The target was the bacterial hydrogenase maturation factor HypA.

Target sequence: MAHEMSVAEAIAVTVLKSARGERAQKVETISLEIGELTFLNPEQVTFWLRELFKNSEASDAEISCKTVPAKVRCKVCDYEGPLEVKDDPLLHTTLPVFACPRCGRGGLEIVEGKDYVIRSIEILKDS

Starting nanobody, numbered sequentially along the chain: DVQLVESGGGLVQPGGSLRLSCAASESSLSKYAIAWYRQGPGEQRELVAVISTDGRTDYADSVKGRFTISRDNAKNMVYLLMSNLRPEDTAVYYCNRNSLEPWGQGTQVTVSS

Folding the sequences together gives this model.
């Protein structure tokens, strides 16, 4: 799957570009939030990040990765809460259930958990 | 400081094969994950394949099953074996450790009937 590889490369570029723009000596920590609805494997994202960071300003960075749960709002009954997610063994994937868990109707609006975010980057600069 | 040179591109018919090479002159490639990228006409550069320092690989969905990235640390080379080529694989191909390092000239791959 190119998804984790492509996401890791995009994150690595953003981190290194930011550090170089600040003239950082090294990157110390990187805090990531990965939305549940991205369906990314955080362990694979961090594996490729560490590989892409080798021999760079971020080679020793501590990477913290936190999953953000899906949160939805039903336009019909005003339910607000988690989205049902199930594994589909025939497709070897995880599929969201787009019916409202309270009223059973469609029309769910995603309010959290559909994206990944670089929450913070901590750097070390020479004085 | 990694300066990479791409080679092995050419004109091929659909279904054909090519092997691209990525060489470094002054640094050991074994210290880096290395990726192949491509840029088609009027398109953004995209990540195609990556190989880790310990030889694990991953691929863009569009090339999975048709392309194979490999490394030979003794020869200080990384390769991209492209099989069953399609017209949409037409692009300039680049190798790099990430998209912020200087790009080489790339190597042109053209697939046309």
């Amino acid at each position: 799957m190119a998804h984790e590889m492509s996401v890791a490369e995009a994150i690595a570029v953003t981190v290194l570009k930011s550090a170089r723009g600040e003239r950082a000596q090294k990157v110390e920590t990187i805090s990531l939030e990965i939305g549940e609805l991205t369906f990314l494997n955080p362990e694979q994202v961090t594996f490729w990040l560490r590989e892409l960071f080798k021999n760079s300003e971020a080679s020793d960075a501590e990477i913290s990765c936190k999953t953000v749960p899906a949160k939805v709002r039903c336009k019909v009954c005003d339910y607000e809460g988690p989205l049902e997610v199930k594994d589909d063994p025939l497709l070897h994937t995880t599929l969201p259930v787009f019916a409202c868990p309270r009223c059973g109707r469609g029309g769910l609006e995603i309010v959290e958990g559909k994206d990944y975010v670089i929450r913070s980057i901590e750097i070390l600069k020479d004085s | 400081d990694v300066q990479l040179v791409e080679s092995g591109g050419g004109l091929v018919q659909p279904g054909g094969s090519l092997r691209l090479s990525c060489a470094a002159s002054e640094s050991s490639l074994s210290k880096y994950a290395i990726a192949w990228y491509r840029q088609g006409p009027g398109e953004q550069r995209e990540l195609v394949a990556v190989i880790s320092t310990d030889g694990r690989t991953d691929y863009a969905d569009s090339v999975k099953g048709r392309f194979t990235i490999s490394r030979d640390n003794a020869k200080n080379m990384v390769y991209l074996l492209m099989s069953n080529l399609r017209p949409e694989d037409t692009a300039v191909y680049y190798c790099n450790r990430n998209s912020l390092e200087p790009w080489g000239q790339g190597t042109q791959v053209t697939v046309s009937s």

Nothing here was measured experimentally; both the structures and the effects on binding are computational predictions.

## Candidate 1: CDR2 and position 100

The Val50Met+Asp54Ser+Asp58Glu+Leu100Ser variant showed better predicted binding and became the parent sequence. In the binder's CDR2, Val50 had rested against target Met5 and Trp48. The longer, flexible methionine kept those partners and also reached target Glu9 and Leu52, plausibly filling this largely hydrophobic patch more completely. Binder Glu58 lay against target Met5 and Trp48 as the aspartate had, although it came close to the like charge of target Glu4.

Binder position 54 made no lasting contact in either form, and Ser100 gave up the leucine's packing against target Val13, Leu16 and Lys17. Elsewhere, binder Thr53 settled against target Glu51, and binder Arg56 gained a hydrogen bond to target Gln44. Met50 was an attractive explanation, but the four mutations could not be separated.

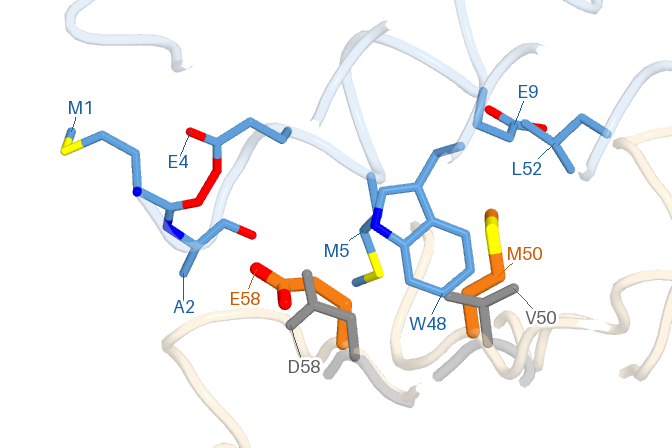
Asp58Glu and Val50Met near target Glu4, Met5, Glu9, Trp48 and Leu52, with old side chains in gray, new ones in orange and target residues in blue. Here and below, any dashes link polar atoms that lie close in one sampled model; the text goes by what most predictions agree on, which may be fewer bonds.

## Candidate 2: positions 52 and 53

Ser52Gly+Thr53Leu, modelled against the target, gave a large loss in affinity. In the parent sequence, Ser52 nestled against target Phe47, Trp48 and Glu51, while the binder's Thr53 hydrogen-bonded to target Glu51 and Lys54. The variant could not be placed reliably. Glycine has no side chain to pack and leucine no hydroxyl to bond with, so either could have been responsible.

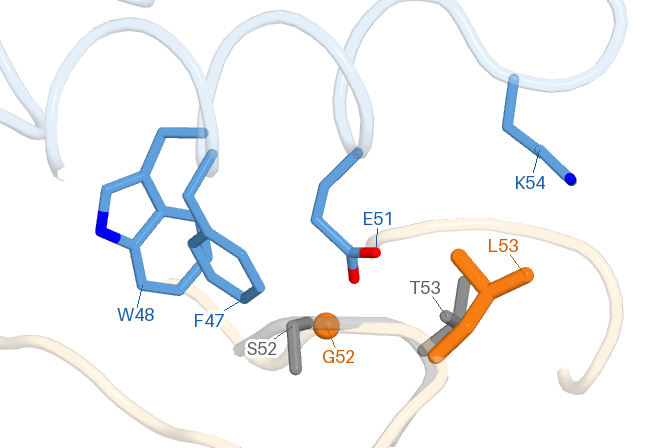
Thr53Leu and Ser52Gly beside target Phe47, Trp48, Glu51 and Lys54.

## Candidate 3: positions 52 and 59

The binder with Ser52Asn+Tyr59Trp was expected to bind far less avidly than the parent sequence. No trustworthy complex emerged. Binder Tyr59 had only grazed target Met5, so suspicion fell more on position 52, where an amide may have been too large for the space beside the target's aromatic rings.

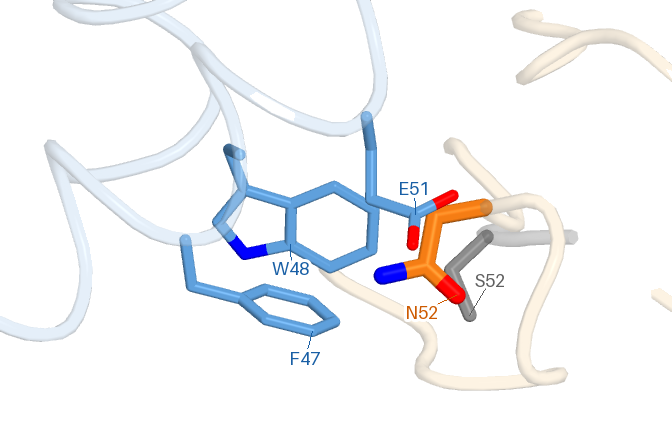
Ser52Asn, overlaid on the parent pose, with target Phe47, Trp48 and Glu51.

## Candidate 4: all three CDRs

The Ile34Met+Met50Val+Glu58Asp+Asn98Leu variant showed poorer computed binding. Two of these mutations restored starting residues. Binder Val50 no longer reached target Glu9 or Leu52, and binder Asp58 lay against target Met1 and Trp48, having left Met5. The framework also loosened: Leu47 lost its contact with target Ser6, and binder Asp61 its hydrogen bond to target His3.

Binder Leu98 added target Met5 to the asparagine's contact with target Leu52, while position 34 stayed out of the interface. The result was consistent with a preference for longer side chains at 50 and 58, without isolating either.

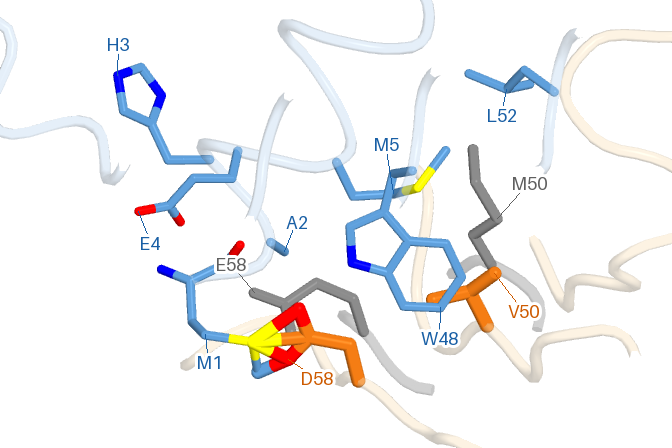
Glu58Asp and Met50Val with target Met1, His3, Glu4, Met5, Trp48 and Leu52.

## Candidate 5: positions 33 and 52

For Ala33Tyr+Ser52His, the prediction was a steep drop in affinity. The binder's Ala33 and Ser52 had both sat against target Glu51, with the serine also touching target Phe47 and Trp48. Rings in place of these small side chains probably prevented such a close approach, although there was no dependable model of the complex to confirm it.

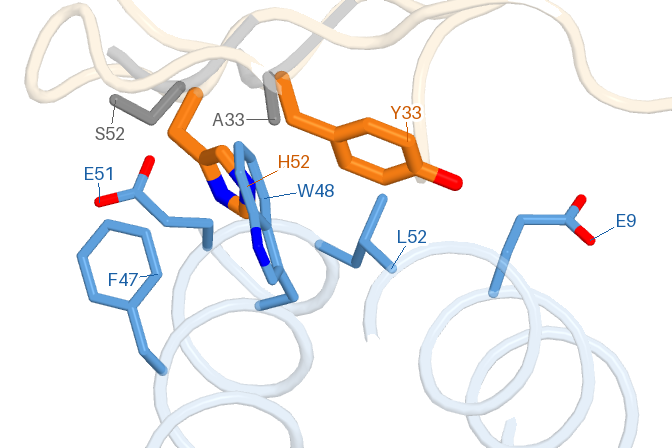
Ser52His and Ala33Tyr, superimposed on the parent pose, near target Phe47, Trp48, Glu51 and Leu52.

## Candidate 6: positions 53 and 99

With Thr53Ile+Ser99Ala, the binder was predicted to hold the target less tightly than the parent sequence did. Each mutation removed a hydroxyl. Binder Ile53 kept the backbone hydrogen bond to target Glu51 and leaned on target Lys54, but lost the threonine's side-chain bonds to both. Binder Ala99 exchanged a hydrogen bond to target Glu9 for packing against target Ala12 and Val13. The new nonpolar contacts apparently did not repay the lost polar ones.

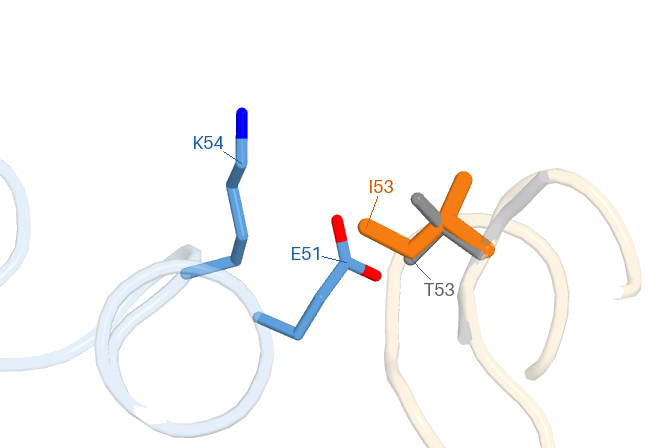
Thr53Ile next to target Glu51 and Lys54.

## Candidate 7: positions 32 and 52

The Tyr32Trp+Ser52Asn variant showed much poorer predicted binding and had no well-defined position on the target. Binder Tyr32 had lain against target Asn55, where a bulkier indole might fit less well. Ser52Asn had now accompanied a large loss with two different partners, which strengthened the case against it.

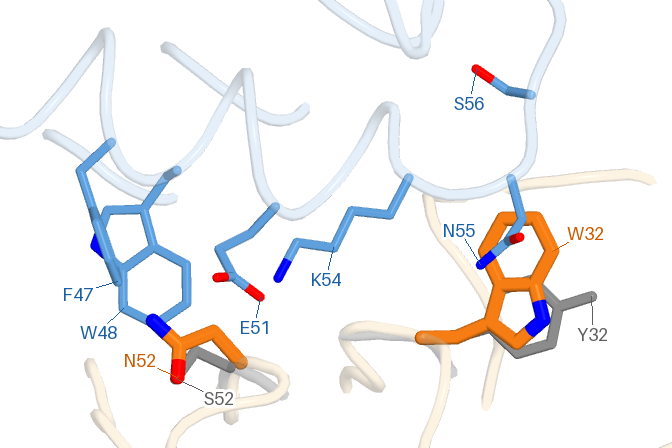
Ser52Asn and Tyr32Trp, laid onto the parent pose, with target Phe47, Trp48, Glu51 and Asn55.

## Candidate 8: positions 34 and 101

Ile34Met+Glu101Asp, modelled against the target, gave a gain in affinity, and both mutations entered the parent sequence. Neither position touched the target consistently, before or after. The new contact was a backbone hydrogen bond from binder Ser99 to target Glu9. Position 34 usually points into a nanobody's core, so a subtle adjustment of the loops was conceivable, but direct contacts of the mutated residues did not explain the gain.

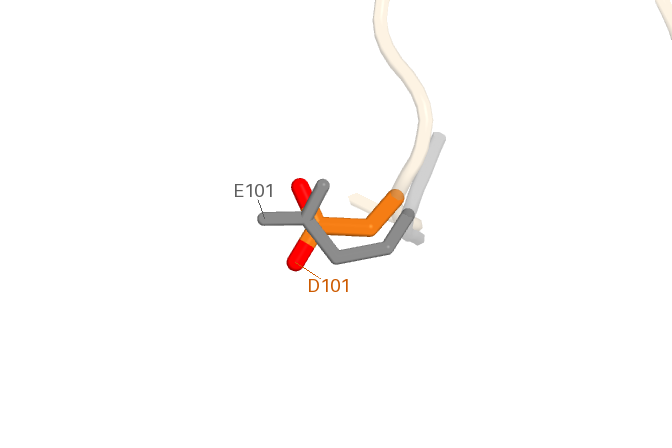
Glu101Asp, with no target residue near enough to be drawn.

## Candidate 9: positions 97 and 99

The binder carrying Arg97Leu+Ser99Glu was expected to bind far less avidly than the new parent sequence. Binder Ser99 had bonded to target Glu9 through both backbone and side chain, and a glutamate there would probably set one carboxylate against another. Removing binder Arg97 might have eased repulsion from the nearby target Arg20, but no net benefit appeared, and the complex could not be modelled with confidence.

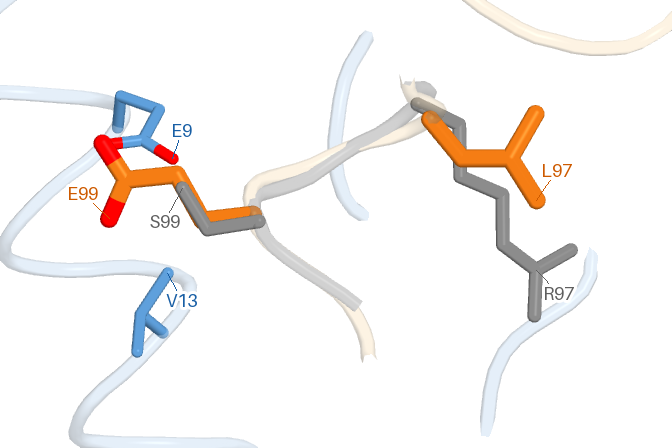
Ser99Glu and Arg97Leu, overlaid on the parent pose, with target Glu9 and Val13.

## Candidate 10: positions 32 and 53

The Tyr32Phe+Thr53Arg variant showed far weaker computed binding. Binder Phe32 still lay against target Asn55. Binder Arg53 kept the backbone hydrogen bond to target Glu51 and formed a salt bridge with it, but also pressed against the positively charged target Lys54, to which threonine had hydrogen-bonded. The nanobody shifted, and its Ser99 lost the backbone bond to target Glu9. A small neutral hydroxyl seemed better suited to serving an acid and a base at once.

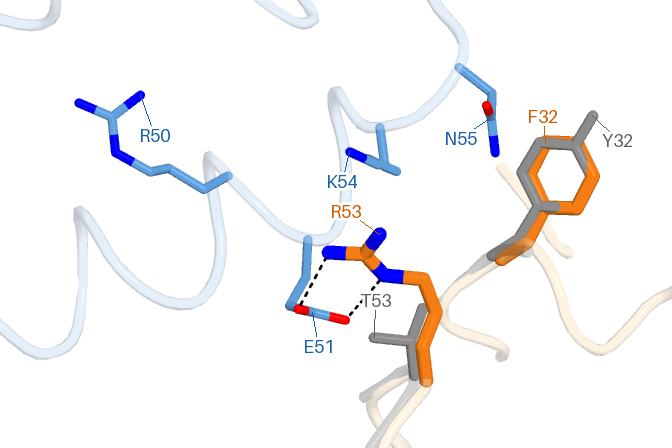
Thr53Arg and Tyr32Phe with target Arg50, Glu51, Lys54 and Asn55.

## Candidate 11: positions 98 and 99

For Asn98Arg+Ser99Gly, the calculation gave a loss in affinity. Binder Asn98 had touched target Leu52; the arginine hydrogen-bonded to the backbone of target Leu52 and Lys54 but brought its charge near target Arg20. Binder Gly99 merely brushed target Glu9 and Val13, without the serine's hydrogen bonds. Repulsion, lost bonds and a more flexible loop could each have contributed.

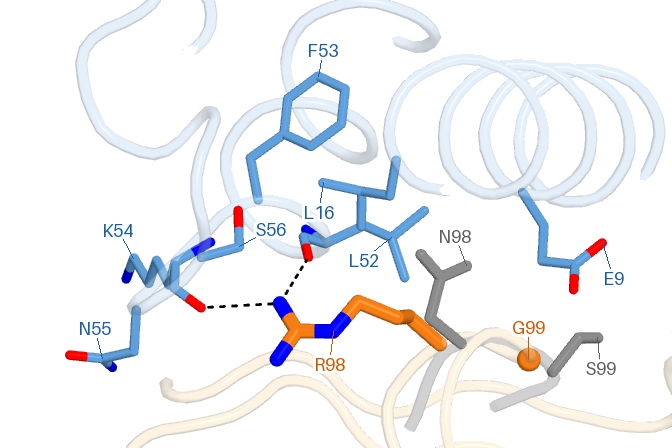
Asn98Arg and Ser99Gly near target Glu9, Leu16, Leu52 and Lys54.

## Candidate 12: positions 52 and 99

With Ser52Gly+Ser99Asp, the binder was predicted to bind much less tightly than the parent sequence. Its Gly52 lost target Phe47 and kept only glancing contact with target Trp48 and Glu51. Binder Asp99 had no stable partner, perhaps because target Glu9 repelled it, and framework Leu47 came away from target Ser6. Since glycine cannot crowd its neighbours, position 52 seemed to need some packing as well as small size.

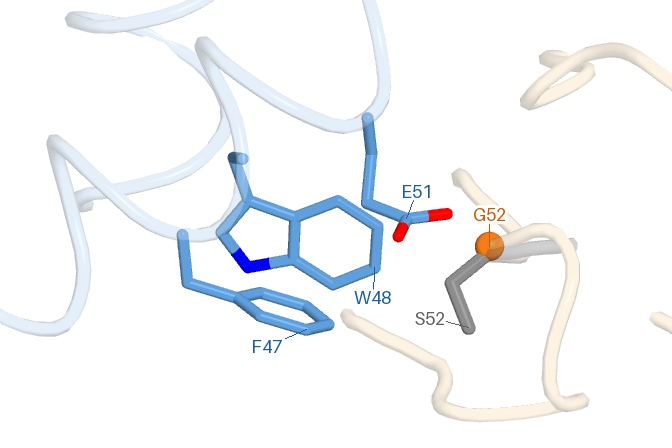
Ser52Gly facing target Phe47, Trp48 and Glu51.

## Candidate 13: positions 33 and 58

The Ala33Tyr+Glu58Gly variant showed much poorer predicted binding, with no credible placement on the target. In the parent sequence, Glu58 had packed against target Met5 and Trp48 and hydrogen-bonded to the backbone of the first and the side chain of the second. Glycine could not reproduce those side-chain interactions, and tyrosine at binder position 33 may again have crowded target Glu51.

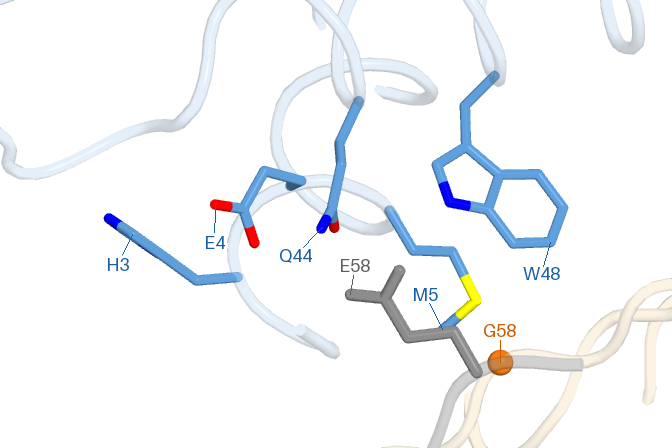
Glu58Gly with target His3, Glu4, Met5, Gln44 and Trp48.

## Candidate 14: positions 32, 52, 58 and 98

Tyr32Thr+Ser52Trp+Glu58Ile+Asn98Val, modelled against the target, gave a large loss in affinity. The binding geometry was too uncertain to interpret. Tryptophan was unlikely to fit where binder Ser52 had met target Phe47 and Trp48, and isoleucine could not supply the hydrogen bonds of binder Glu58. The other mutations may have disturbed packing against target Asn55 and Leu52.

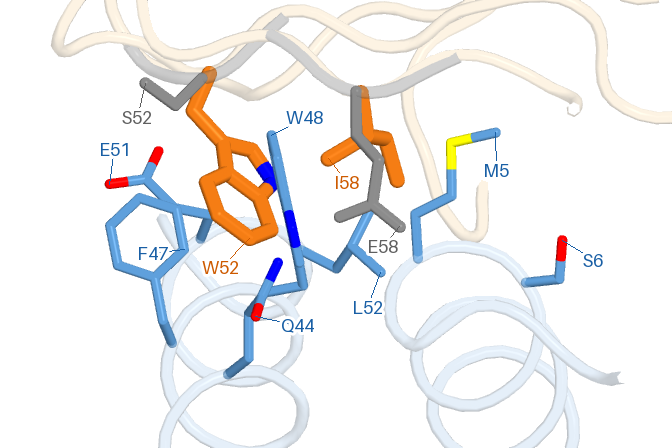
Glu58Ile and Ser52Trp, superimposed on the parent pose, with target Met5, Phe47, Trp48 and Glu51.

## Candidate 15: positions 32 and 52

The binder with Tyr32Gln+Ser52Pro was expected to bind far less avidly than the parent sequence, and no reliable complex was obtained. Glutamine removed the ring that had rested on target Asn55. Proline, though compact, restricts the backbone and lacks an amide hydrogen, so it may have distorted CDR2 where it met target Phe47, Trp48 and Glu51.

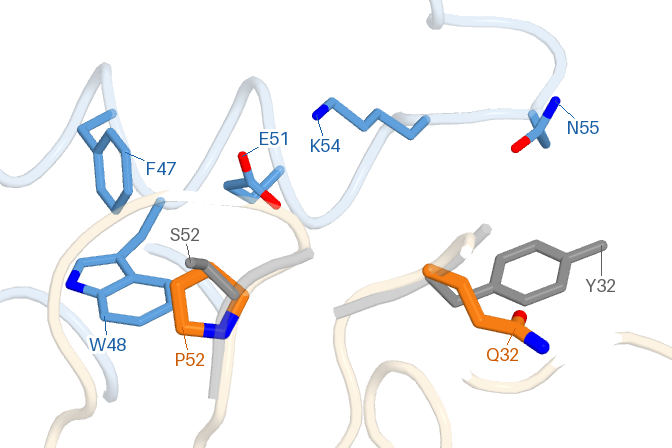
Ser52Pro and Tyr32Gln, laid onto the parent pose, near target Phe47, Trp48, Glu51 and Asn55.

## Candidate 16: positions 56 and 101

The Arg56Met+Asp101Tyr variant showed better computed binding and became the parent sequence. Binder Met56 lay against target Phe47 as the arginine had, now offering the ring an uncharged, hydrophobic partner. Binder Asp101 had made no lasting contact, whereas the tyrosine both packed against target Arg20 and hydrogen-bonded to it, a pairing well suited to an aromatic ring bearing a hydroxyl.

Nearby, binder Arg97 gained hydrogen bonds to the backbone of target Lys54 and Asn55, and binder Asn98 met target Val13. The new contacts clustered in CDR3, although neither mutation was tested alone.

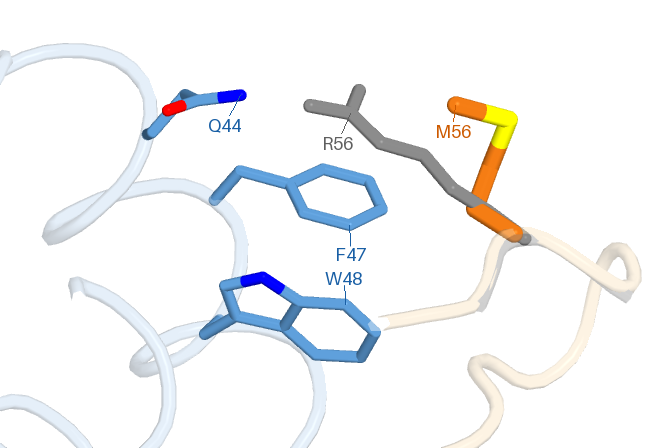
Arg56Met beside target Gln44, Phe47 and Trp48.

## Candidate 17: CDR1 and CDR2

For Lys31Arg+Ala33Asp+Met50Phe+Thr53Asn, the prediction was a severe loss in affinity, with no convincing bound arrangement. Binder Asp33 would probably have faced the like charge of target Glu51. A rigid phenylalanine might not follow methionine's path among target Met5, Trp48 and Leu52, and asparagine might not reproduce the hydrogen bonds of binder Thr53. Binder Lys31 had bonded to target Asn55 through its backbone, making that mutation the least suspect.

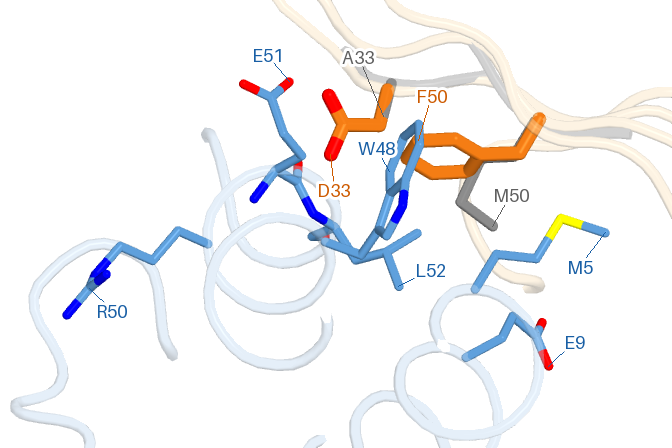
Met50Phe and Ala33Asp, overlaid on the parent pose, with target Met5, Glu9, Trp48, Glu51 and Leu52.

## The final design

Candidate 16 was the best overall, with far better predicted binding than the starting nanobody. Relative to the start, it carried Ile34Met+Val50Met+Asp54Ser+Arg56Met+Asp58Glu+Leu100Ser+Glu101Tyr, accumulated through candidates 1, 8 and 16.

Final sequence: DVQLVESGGGLVQPGGSLRLSCAASESSLSKYAMAWYRQGPGEQRELVAMISTSGMTEYADSVKGRFTISRDNAKNMVYLLMSNLRPEDTAVYYCNRNSSYPWGQGTQVTVSS

Binder Ser100, which had no stable partner when introduced, lay against target Val13, Leu16 and Lys17 in the final model and hydrogen-bonded to target Arg20.

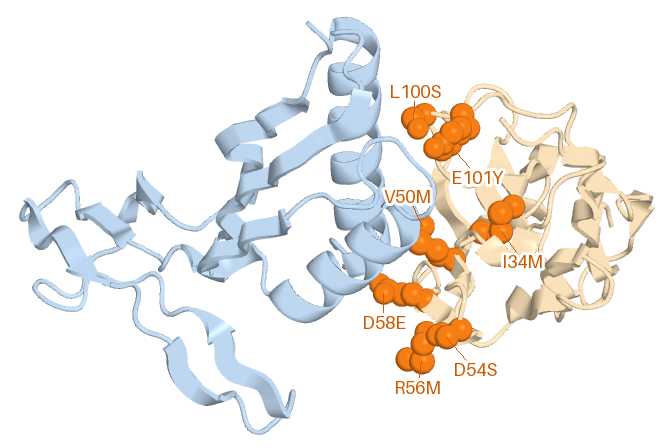
The whole final complex, with the target in pale blue, the binder in pale orange and side chains that differ from the start as orange spheres.

## What HypA wants from a binder

The predictions favored long, flexible side chains around target Met5, Phe47, Trp48 and Leu52: methionine at binder positions 50 and 56, and at 58 a glutamate able to hydrogen-bond to target Trp48 and the backbone of target Glu4 and Met5. Around target Glu51 they favored small residues, namely binder Ala33, Ser52 and Thr53, with the threonine hydroxyl also engaging target Lys54.

In CDR3, the preferred arrangement had Ser99 bonded to target Glu9, binder Arg97 reaching the backbone of target Lys54 and Asn55, and binder Ser100 and Tyr101 holding target Arg20. Binder Lys31 and Tyr32 met target Asn55. Framework Tyr37, Leu47 and Asp61 engaged the target's N-terminal stretch but were never varied.

The predictions disfavored variants with bulk or an acid at binder position 33, an acid at 99, or no hydroxyl at 53 or 99, and every replacement of binder Ser52 or Tyr32 came with a large computed loss. Because mutations always came in groups, these preferences remain inferences, best supported where the same result recurred with different partners.